Interviewer: The target is a bacterial KTSC domain-containing protein: MNNYGVEMIPVRSSNVQEIGYDEENQELYVRFIKNNSLYRYNGVPIAEFYGLQNASSVGGYLNENIKKGPYAYQQLE

The starting nanobody, numbered sequentially along its chain, is: QVKLEESGGGSVQAGGSLRLSCAASGHTDDIPIMGWFRQVPGKEREGVARIITGGDLTWYADSVRDRFTISQDNAKNTVYLQMNSLKLEDTAIYYCTLLGLDILLPGRVYKVWGQGTQVTVSS

Modelled complex:
């Protein structure tokens, strides 16, 4: 559980530590390994979260589909 | 068995326009994301435009912003890419893509690629 009440799931990645999703608010949470930073992406369909969970490269999926996507974001931690 | 059928490619002079179409068939009722990638032979593919279904959110690569417009026709599950003010560097194979939700296996998604359509811009 992060500080925003969202369950975080560990992932296998050299860049991403864990991901979480708030289905009610359509918010994707990504914790990065480097600085233990936490980012929130807004307006994210749950299909993207499932895509991240099923990706062969979580970091690759994030870069190609989330960072290069229509989602506003902010660093929370 | 979701399939994508692309059309509208071809050759045009620089400054001209083309409209690509991509129709999805054999899909579930829920295709939350559709879009376009392009690839110049010998280079990595790059995202061009994406649309979240319902028409509310779109994304464009910086190189095409303000020249290309993605849109959809929900009645046909078809997306369009209107390409205006075409440049030589827009020459590529354009692929339609979608990300669909599997209605039989909750939590599973699938990604489909079209076969690609050539766009050639000449001076």
């Amino acid at each position: 559980m992060n500080n925003y009440g969202v369950e975080m799931i560990p992932v296998r990645s050299s860049n991403v530590q864990e991901i979480g999703y708030d289905e009610e608010n359509q918010e994707l949470y990504v914790r990065f390994i480097k600085n233990n930073s936490l980012y929130r992406y807004n307006g994210v369909p749950i299909a993207e979260f499932y895509g991240l969970q099923n990706a062969s490269s979580v970091g690759g999926y994030l870069n190609e589909n989330i960072k290069k996507g229509p989602y506003a974001y902010q660093q929370l931690e | 068995q979701v399939k994508l059928e692309e059309s509208g490619g071809g050759s045009v002079q620089a400054g001209g326009s083309l409209r690509l179409s991509c129709a999805a068939s054999g899909h579930t009722d829920d295709i939350p994301i559709m879009g376009w990638f392009r690839q110049v032979p010998g280079k990595e593919r790059e995202g061009v435009a994406r649309i979240i279904t319902g028409g509310d959110l779109t994304w464009y690569a910086d190189s095409v912003r303000d020249r290309f417009t993605i849109s959809q026709d929900n009645a046909k599950n078809t997306v369009y890419l209107q390409m205006n003010s075409l440049k030589l560097e827009d020459t590529a194979i354009y692929y339609c893509t979608l990300l669909g939700l599997d209605i039989l296996l909750p939590g599973r998604v699938y990604k489909v690629w079209g076969q690609g359509t050539q766009v050639t811009v000449s001076s």

Designer: Every structure and outcome here is computed, and none is measured.

Interviewer: Is L57I with L101P likely to strengthen binding?

Designer: No, it probably weakens it greatly, so the start remains the working design. Binder L57 in CDR2 rests on target P70, and L101 in CDR3 on target A47 and Y50. The variant has no reliable pose. Proline may distort CDR3, but the edits aren't tested separately.

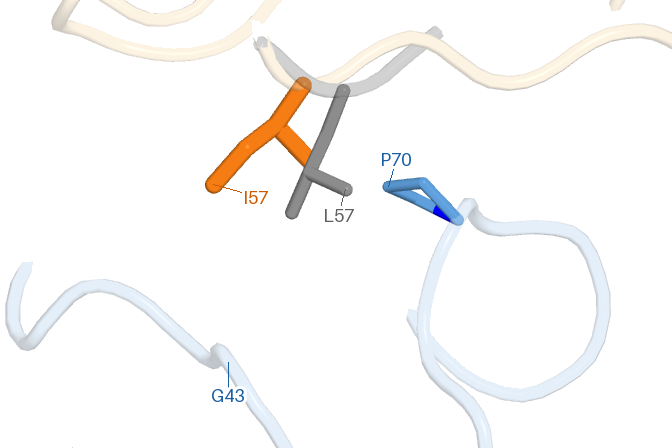
L57I near target G43 and P70, with the old side chain gray, the new one orange and target residues blue. Dashes in these pictures mark polar contacts in a single prediction; the text counts only contacts that most of the models share.

Interviewer: If the binder carried R50K and G54E, would binding get stronger?

Designer: Yes, it is predicted to, and this becomes the working design. In CDR2, lysine keeps arginine's salt bridge to target E48 and its hydrogen bonds to the N65 and K68 backbone, but stops packing on N65. Binder E54 grazes target Q26, where glycine had no steady contact. These small differences don't explain the gain.

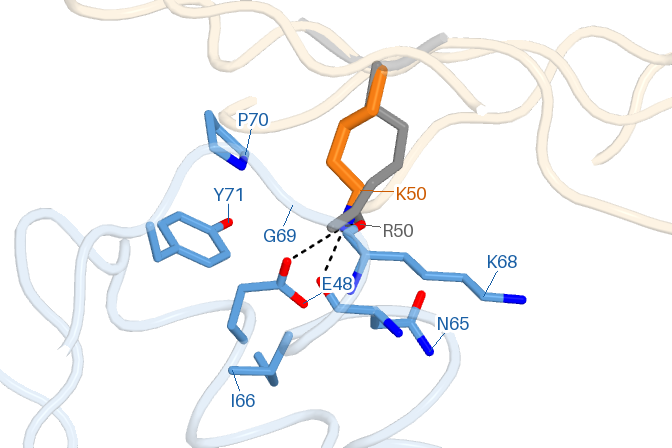
R50K with target E48, N65 and K68.

Interviewer: Do I33V, L57Y, L101Y and R108L together hurt binding?

Designer: Yes, badly, by prediction. In CDR1, the shorter V33 only brushes target P45 and E48, which isoleucine packed against. Binder Y57 still meets target P70, but Y101 loses target Y50, and L108 cannot make arginine's hydrogen bond to target N54. Binder K50 also loses its salt bridge. The few contacts gained elsewhere apparently don't compensate.

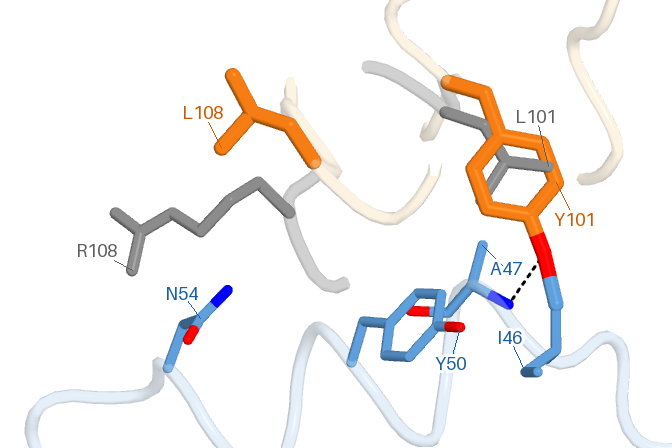
L101Y and R108L with target I46, A47, Y50 and N54.

Interviewer: We're deciding what to keep. Should P32Y bind worse than the working design?

Designer: Yes, far worse, in the prediction. Binder P32 in CDR1 sits against target A47, and with tyrosine no dependable complex emerges. This edit comes alone, so I infer that a large aromatic ring fits poorly here.

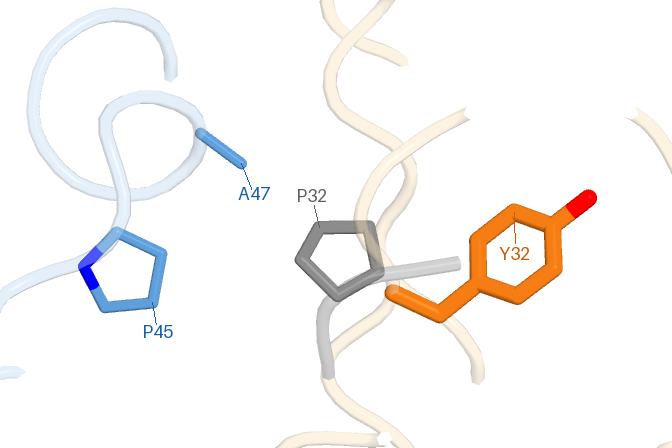
P32Y laid onto the earlier pose, near target P45 and A47.

Interviewer: Can I order V109D with K111G without worrying about losing binding?

Designer: No, binding likely drops sharply. In CDR3, V109 packs against target A47 and Y50, while K111 grazes target N65. The variant's placement is uncertain. Putting a charge against that nonpolar patch could be costly, and glycine may also loosen the loop.

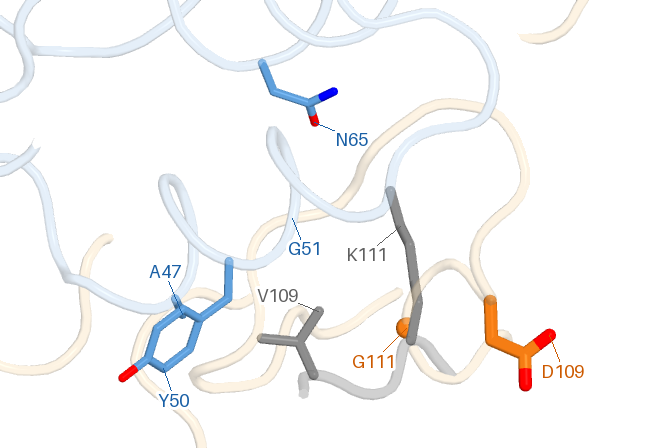
V109D and K111G laid onto the earlier pose, near target A47, Y50 and N65.

Interviewer: Are P32E, I33P, L57F and L99R likely to strengthen binding?

Designer: No, they probably weaken it severely. All replace nonpolar contacts: binder P32 and CDR3's L99 on target A47, I33 on target P45 and E48, and L57 on target P70. No trustworthy pose remains. Crowding new charges around A47 is one possible cause.

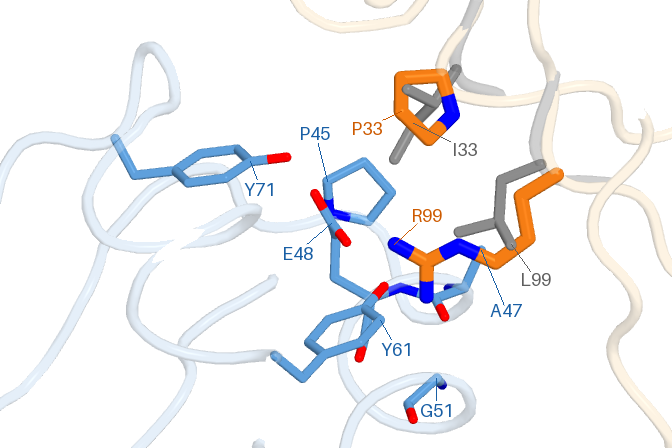
L99R and I33P laid onto the earlier pose, near target P45, A47 and E48.

Interviewer: With T53S, L57R and R108S, would binding get stronger?

Designer: Yes, the model says so, and all three enter the working design. Binder R57 keeps leucine's contact with target P70 and reaches target G43, packing there and hydrogen bonding to its backbone. That may outweigh the losses: binder 107 and 108 give up hydrogen bonds to target N54, and P32 leaves target A47. Binder 53 has no steady contact either way.

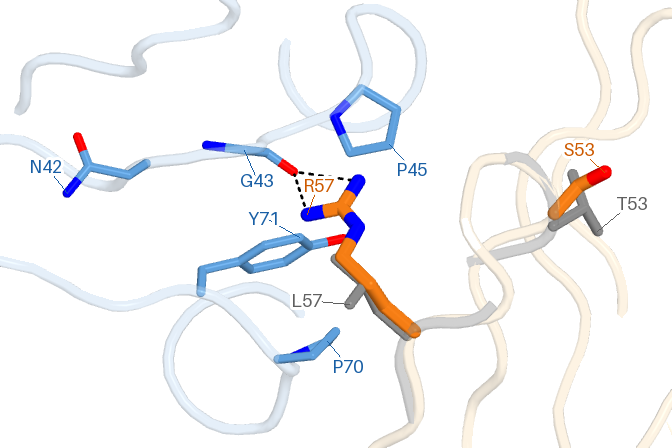
L57R and T53S with target G43, P45 and P70.

Interviewer: Do I33L, L99P, L101Y and G107S hurt binding?

Designer: Yes, the predicted loss is large, and the pose becomes unreliable. Binder I33 covers target P45 and E48, L99 and L101 share target A47, and G107 skims target Y50 and N54. Replacing both CDR3 leucines may spoil their fit against the target's helix, though I can't single out an edit.

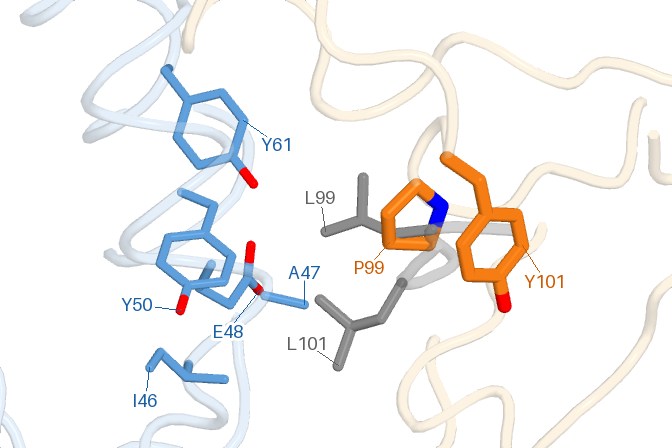
L101Y and L99P laid onto the earlier pose, near target I46, A47 and Y50.

Interviewer: Should K50N with G107W bind worse than the working design?

Designer: Yes, it is expected to be much worse, with no convincing pose. Asparagine lacks the charge and reach that binder K50 uses for target E48 and the N65 and K68 backbone. Tryptophan also adds bulk beside target Y50 and N54, so either edit could be responsible.

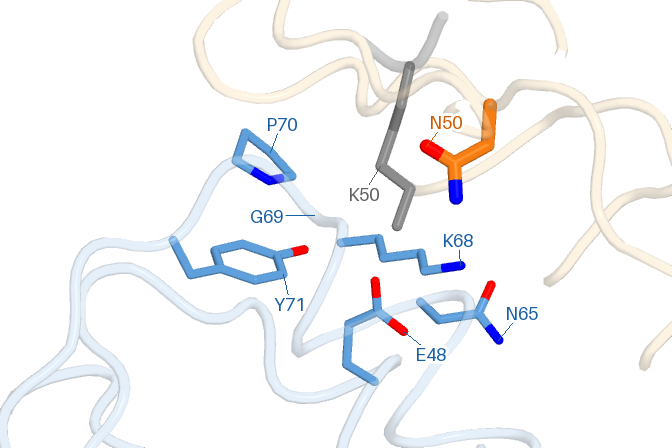
K50N with target E48, N65 and K68.

Interviewer: Can I order G107R without risking binding?

Designer: Yes, predicted binding holds about steady, and the working design stays unchanged. Arginine lies against target Y50, which glycine only skimmed. There seems to be room for a long, flexible side chain, but the added contact brings no clear benefit.

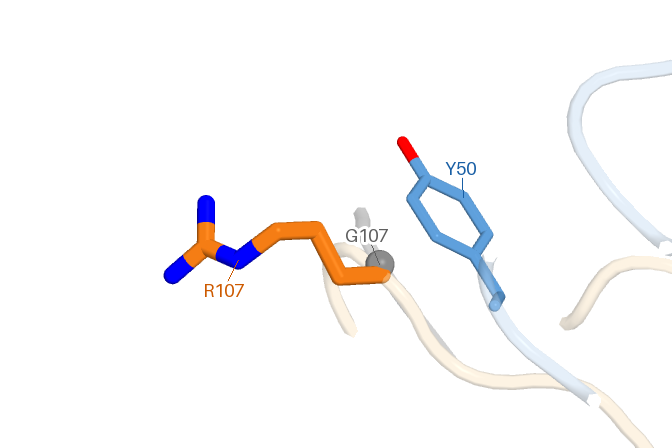
G107R with target Y50.

Interviewer: Is I52M with W59Y likely to strengthen binding?

Designer: No, it probably weakens it a great deal. In CDR2, M52 keeps isoleucine's contacts with target P45 and Y71 but loses P70. Binder Y59 meets target K68, G69 and P70, as tryptophan does, with a smaller ring. Poorer coverage of that loop is plausible, though the contacts hardly explain so large a drop.

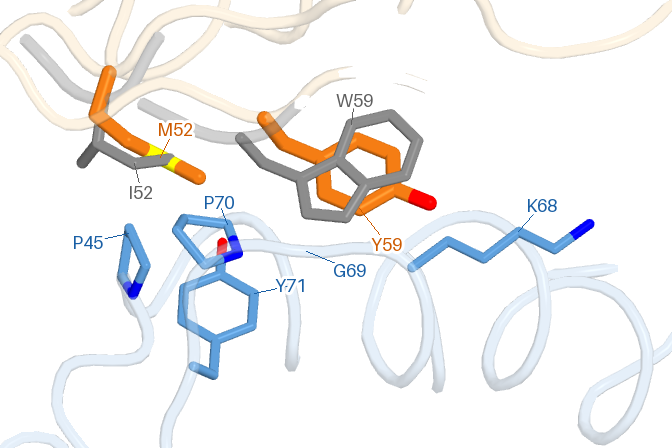
W59Y and I52M with target P45, K68, G69, P70 and Y71.

Interviewer: If the binder carried K50Q and K111L, would binding get stronger?

Designer: No, it is modelled as far weaker, with no settled pose. Glutamine can donate hydrogen bonds, but lacks the charge binder K50 offers target E48 and the nearby backbone. Leucine also removes a charge where binder K111 grazes target N65, so the blame can't be assigned.

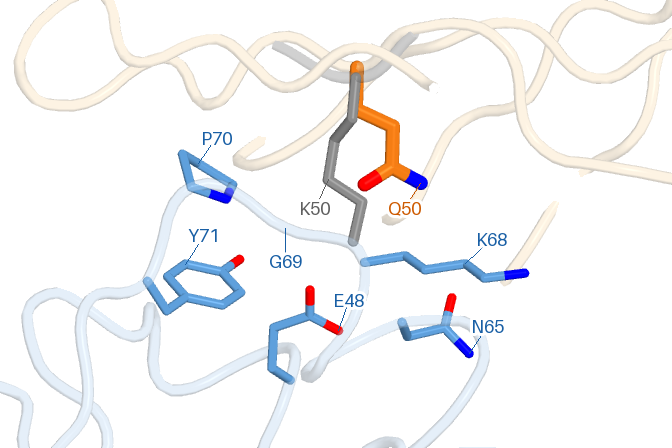
K50Q laid onto the earlier pose, near target E48, N65 and K68.

Interviewer: Do I52R, R57Y and W59Y hurt binding?

Designer: Yes, heavily, according to the prediction. All three original binder residues touch target P70, and the variant cannot be placed reliably. Tyrosine gives up the arginine that bonds to target G43, and the ring at binder 59 shrinks again. Reshaping so much of CDR2 may spoil its fit.

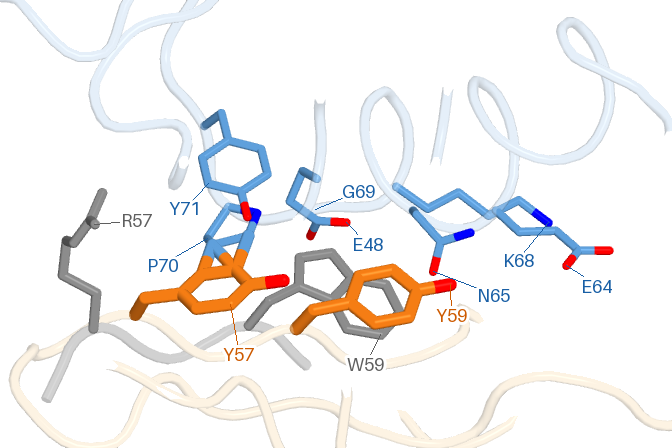
R57Y and W59Y with target K68, G69, P70 and Y71.

Interviewer: Should M34K bind worse than the working design?

Designer: No, it is predicted to be about the same, and it isn't carried forward. Neither methionine nor lysine at this CDR1 position makes steady contact with the target, which may be why little changes.

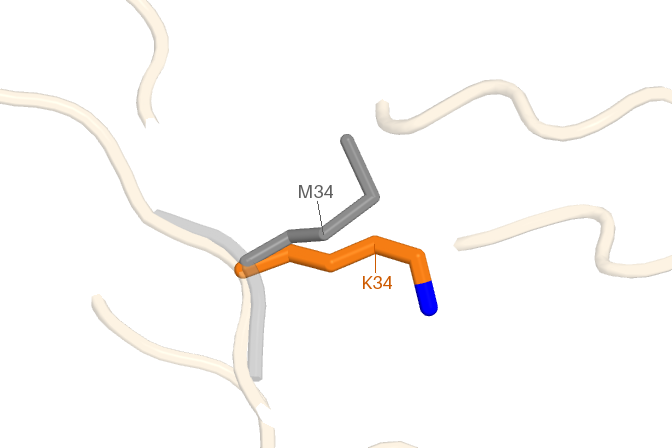
M34K, with no target residue close enough to draw.

Interviewer: Can I order I52K without worrying about losing binding?

Designer: Yes, predicted binding improves, and it joins the working design. Lysine keeps isoleucine's packing on target P70 and Y71, gives up P45, and hydrogen bonds to the target's G43 backbone. Its carbon chain seemingly does the nonpolar job while its tip finds a polar partner. Nearby, binder P32 gains target P45 and I33 leaves E48. Binder K50 trades its E48 salt bridge and N65 bond for a bond to the target's E64 backbone, so that bridge looks dispensable.

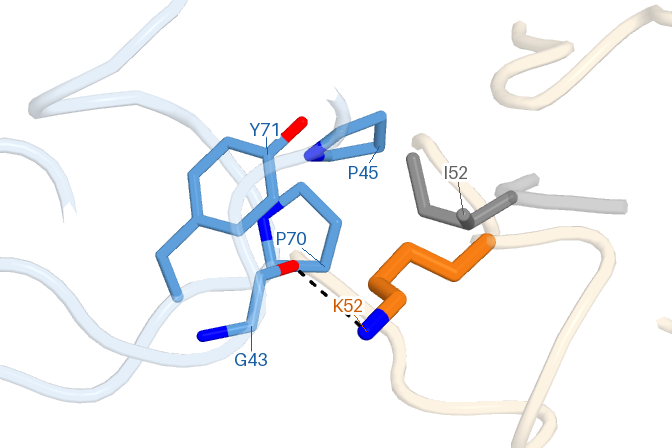
I52K with target G43, P45, P70 and Y71.

Interviewer: Are P32G, K50R, V109P and K111R likely to strengthen binding?

Designer: No, they probably weaken it markedly. Binder G32 loses target P45, yet R50 restores the salt bridge to target E48, P109 still meets target A47 and Y50, and R111 keeps the hydrogen bond K111 now makes to target N65. The contacts explain little. Glycine and proline may alter the loops' shapes.

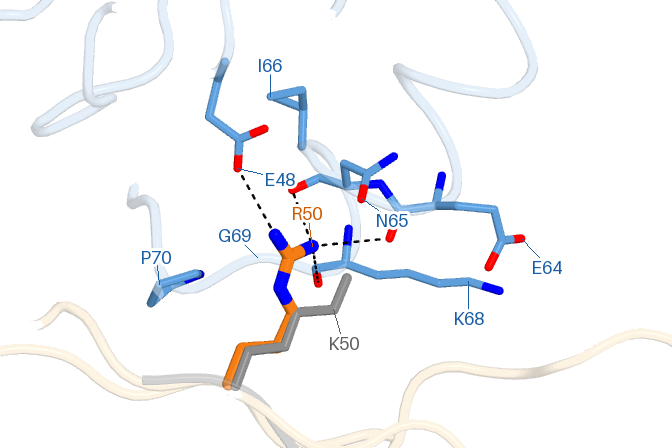
K50R with target E48, E64, N65 and K68.

Interviewer: With I33L, K52R, L99E and V109I, would binding get stronger?

Designer: No, it is expected to fall steeply, and no credible pose appears. Binder I33 and K52 sit on target P70, and V109 on target A47 and Y50. Their replacements are conservative, whereas L99E puts a negative charge where leucine packs against target A47 and E48. Repulsion is a reasonable suspect, but isn't isolated.

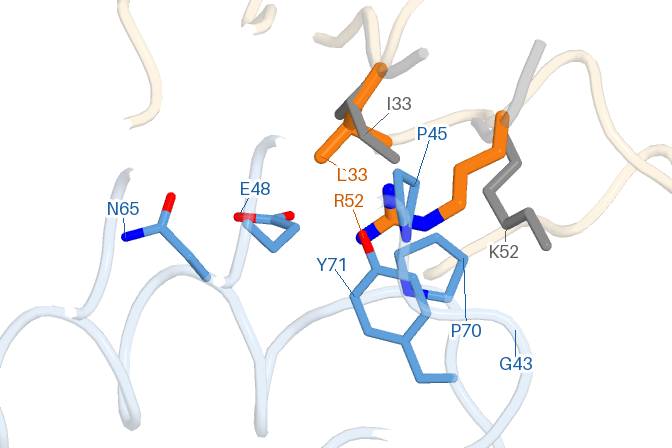
K52R and I33L laid onto the earlier pose, near target G43, P70 and Y71.

Interviewer: Do P32A, I103L, G107R and K111R hurt binding?

Designer: No, they are predicted to help, and the working design takes them all. The small binder A32 keeps target P45, R111 keeps the bond to target N65, and position 103 still has no steady contact. Binder R107 packs against target Y50, and its backbone bonds to target N54. G107R alone was neutral earlier, so the gain may depend on the combination or on K52.

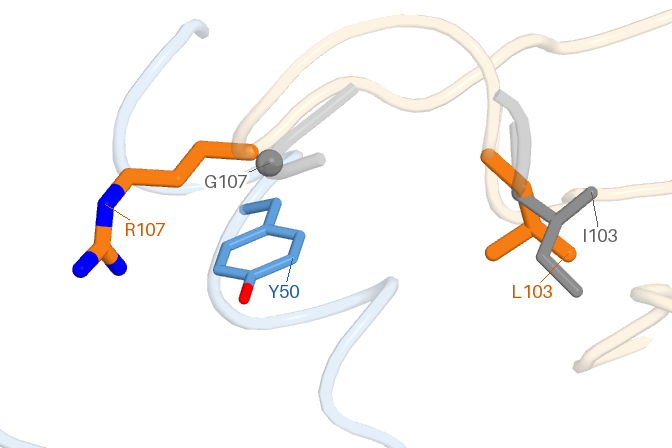
G107R and I103L with target Y50.

Interviewer: Should K50D, R57I, T58E and L99M bind worse than the working design?

Designer: Yes, far worse by prediction, with no dependable pose. Binder K50 donates hydrogen bonds to the target's E64 and K68 backbone, which a negatively charged aspartate cannot do. Binder R57 and T58 now only brush target P70, while L99 packs on target A47 and E48. I suspect the charge reversal, without proof.

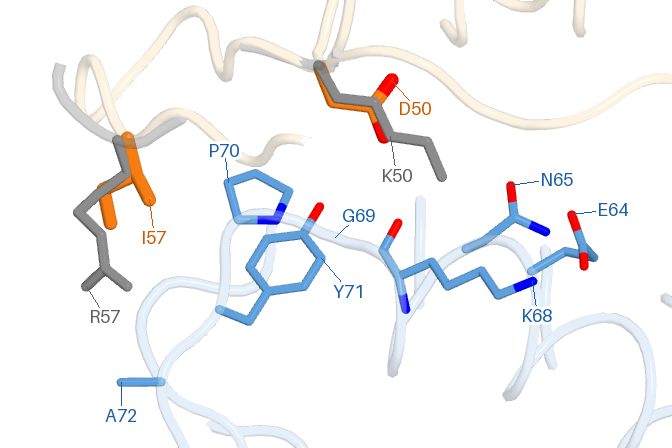
K50D and R57I laid onto the earlier pose, near target E64, K68 and P70.

Interviewer: Which design comes out best overall?

Designer: The one carrying P32A, R50K, I52K, T53S, G54E, L57R, I103L, G107R, R108S and K111R. It has a confidently modelled interface and is predicted to bind far better than the start: QVKLEESGGGSVQAGGSLRLSCAASGHTDDIAIMGWFRQVPGKEREGVAKIKSEGDRTWYADSVRDRFTISQDNAKNTVYLQMNSLKLEDTAIYYCTLLGLDLLLPRSVYRVWGQGTQVTVSS

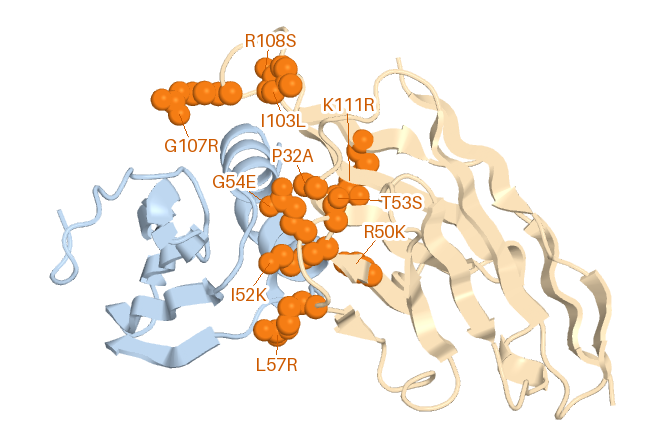
The final complex, with the target pale blue, the binder pale orange and side chains that differ from the start as orange spheres.

Interviewer: What does this target want from a binder?

Designer: The predictions favor nonpolar packing on two patches. Binder L99, L101 and V109 cover the target's helix around A47 and Y50. Binder I33, K52 and W59 gather around target P70, and a small residue at binder 32 meets target P45.

They also favor long, positively charged hydrogen bond donors: binder K50 for the target's E64 and K68 backbone, K52 for its G43 backbone, and lysine or arginine at 111 for its N65. Arginine at binder 107 fits against target Y50, though it shows no gain alone.

They disfavor tyrosine at binder 32. Less certainly, since these edits come in groups, avoid removing the positive charge at binder 50, shrinking W59, or putting charges or prolines at 99, 101 and 109.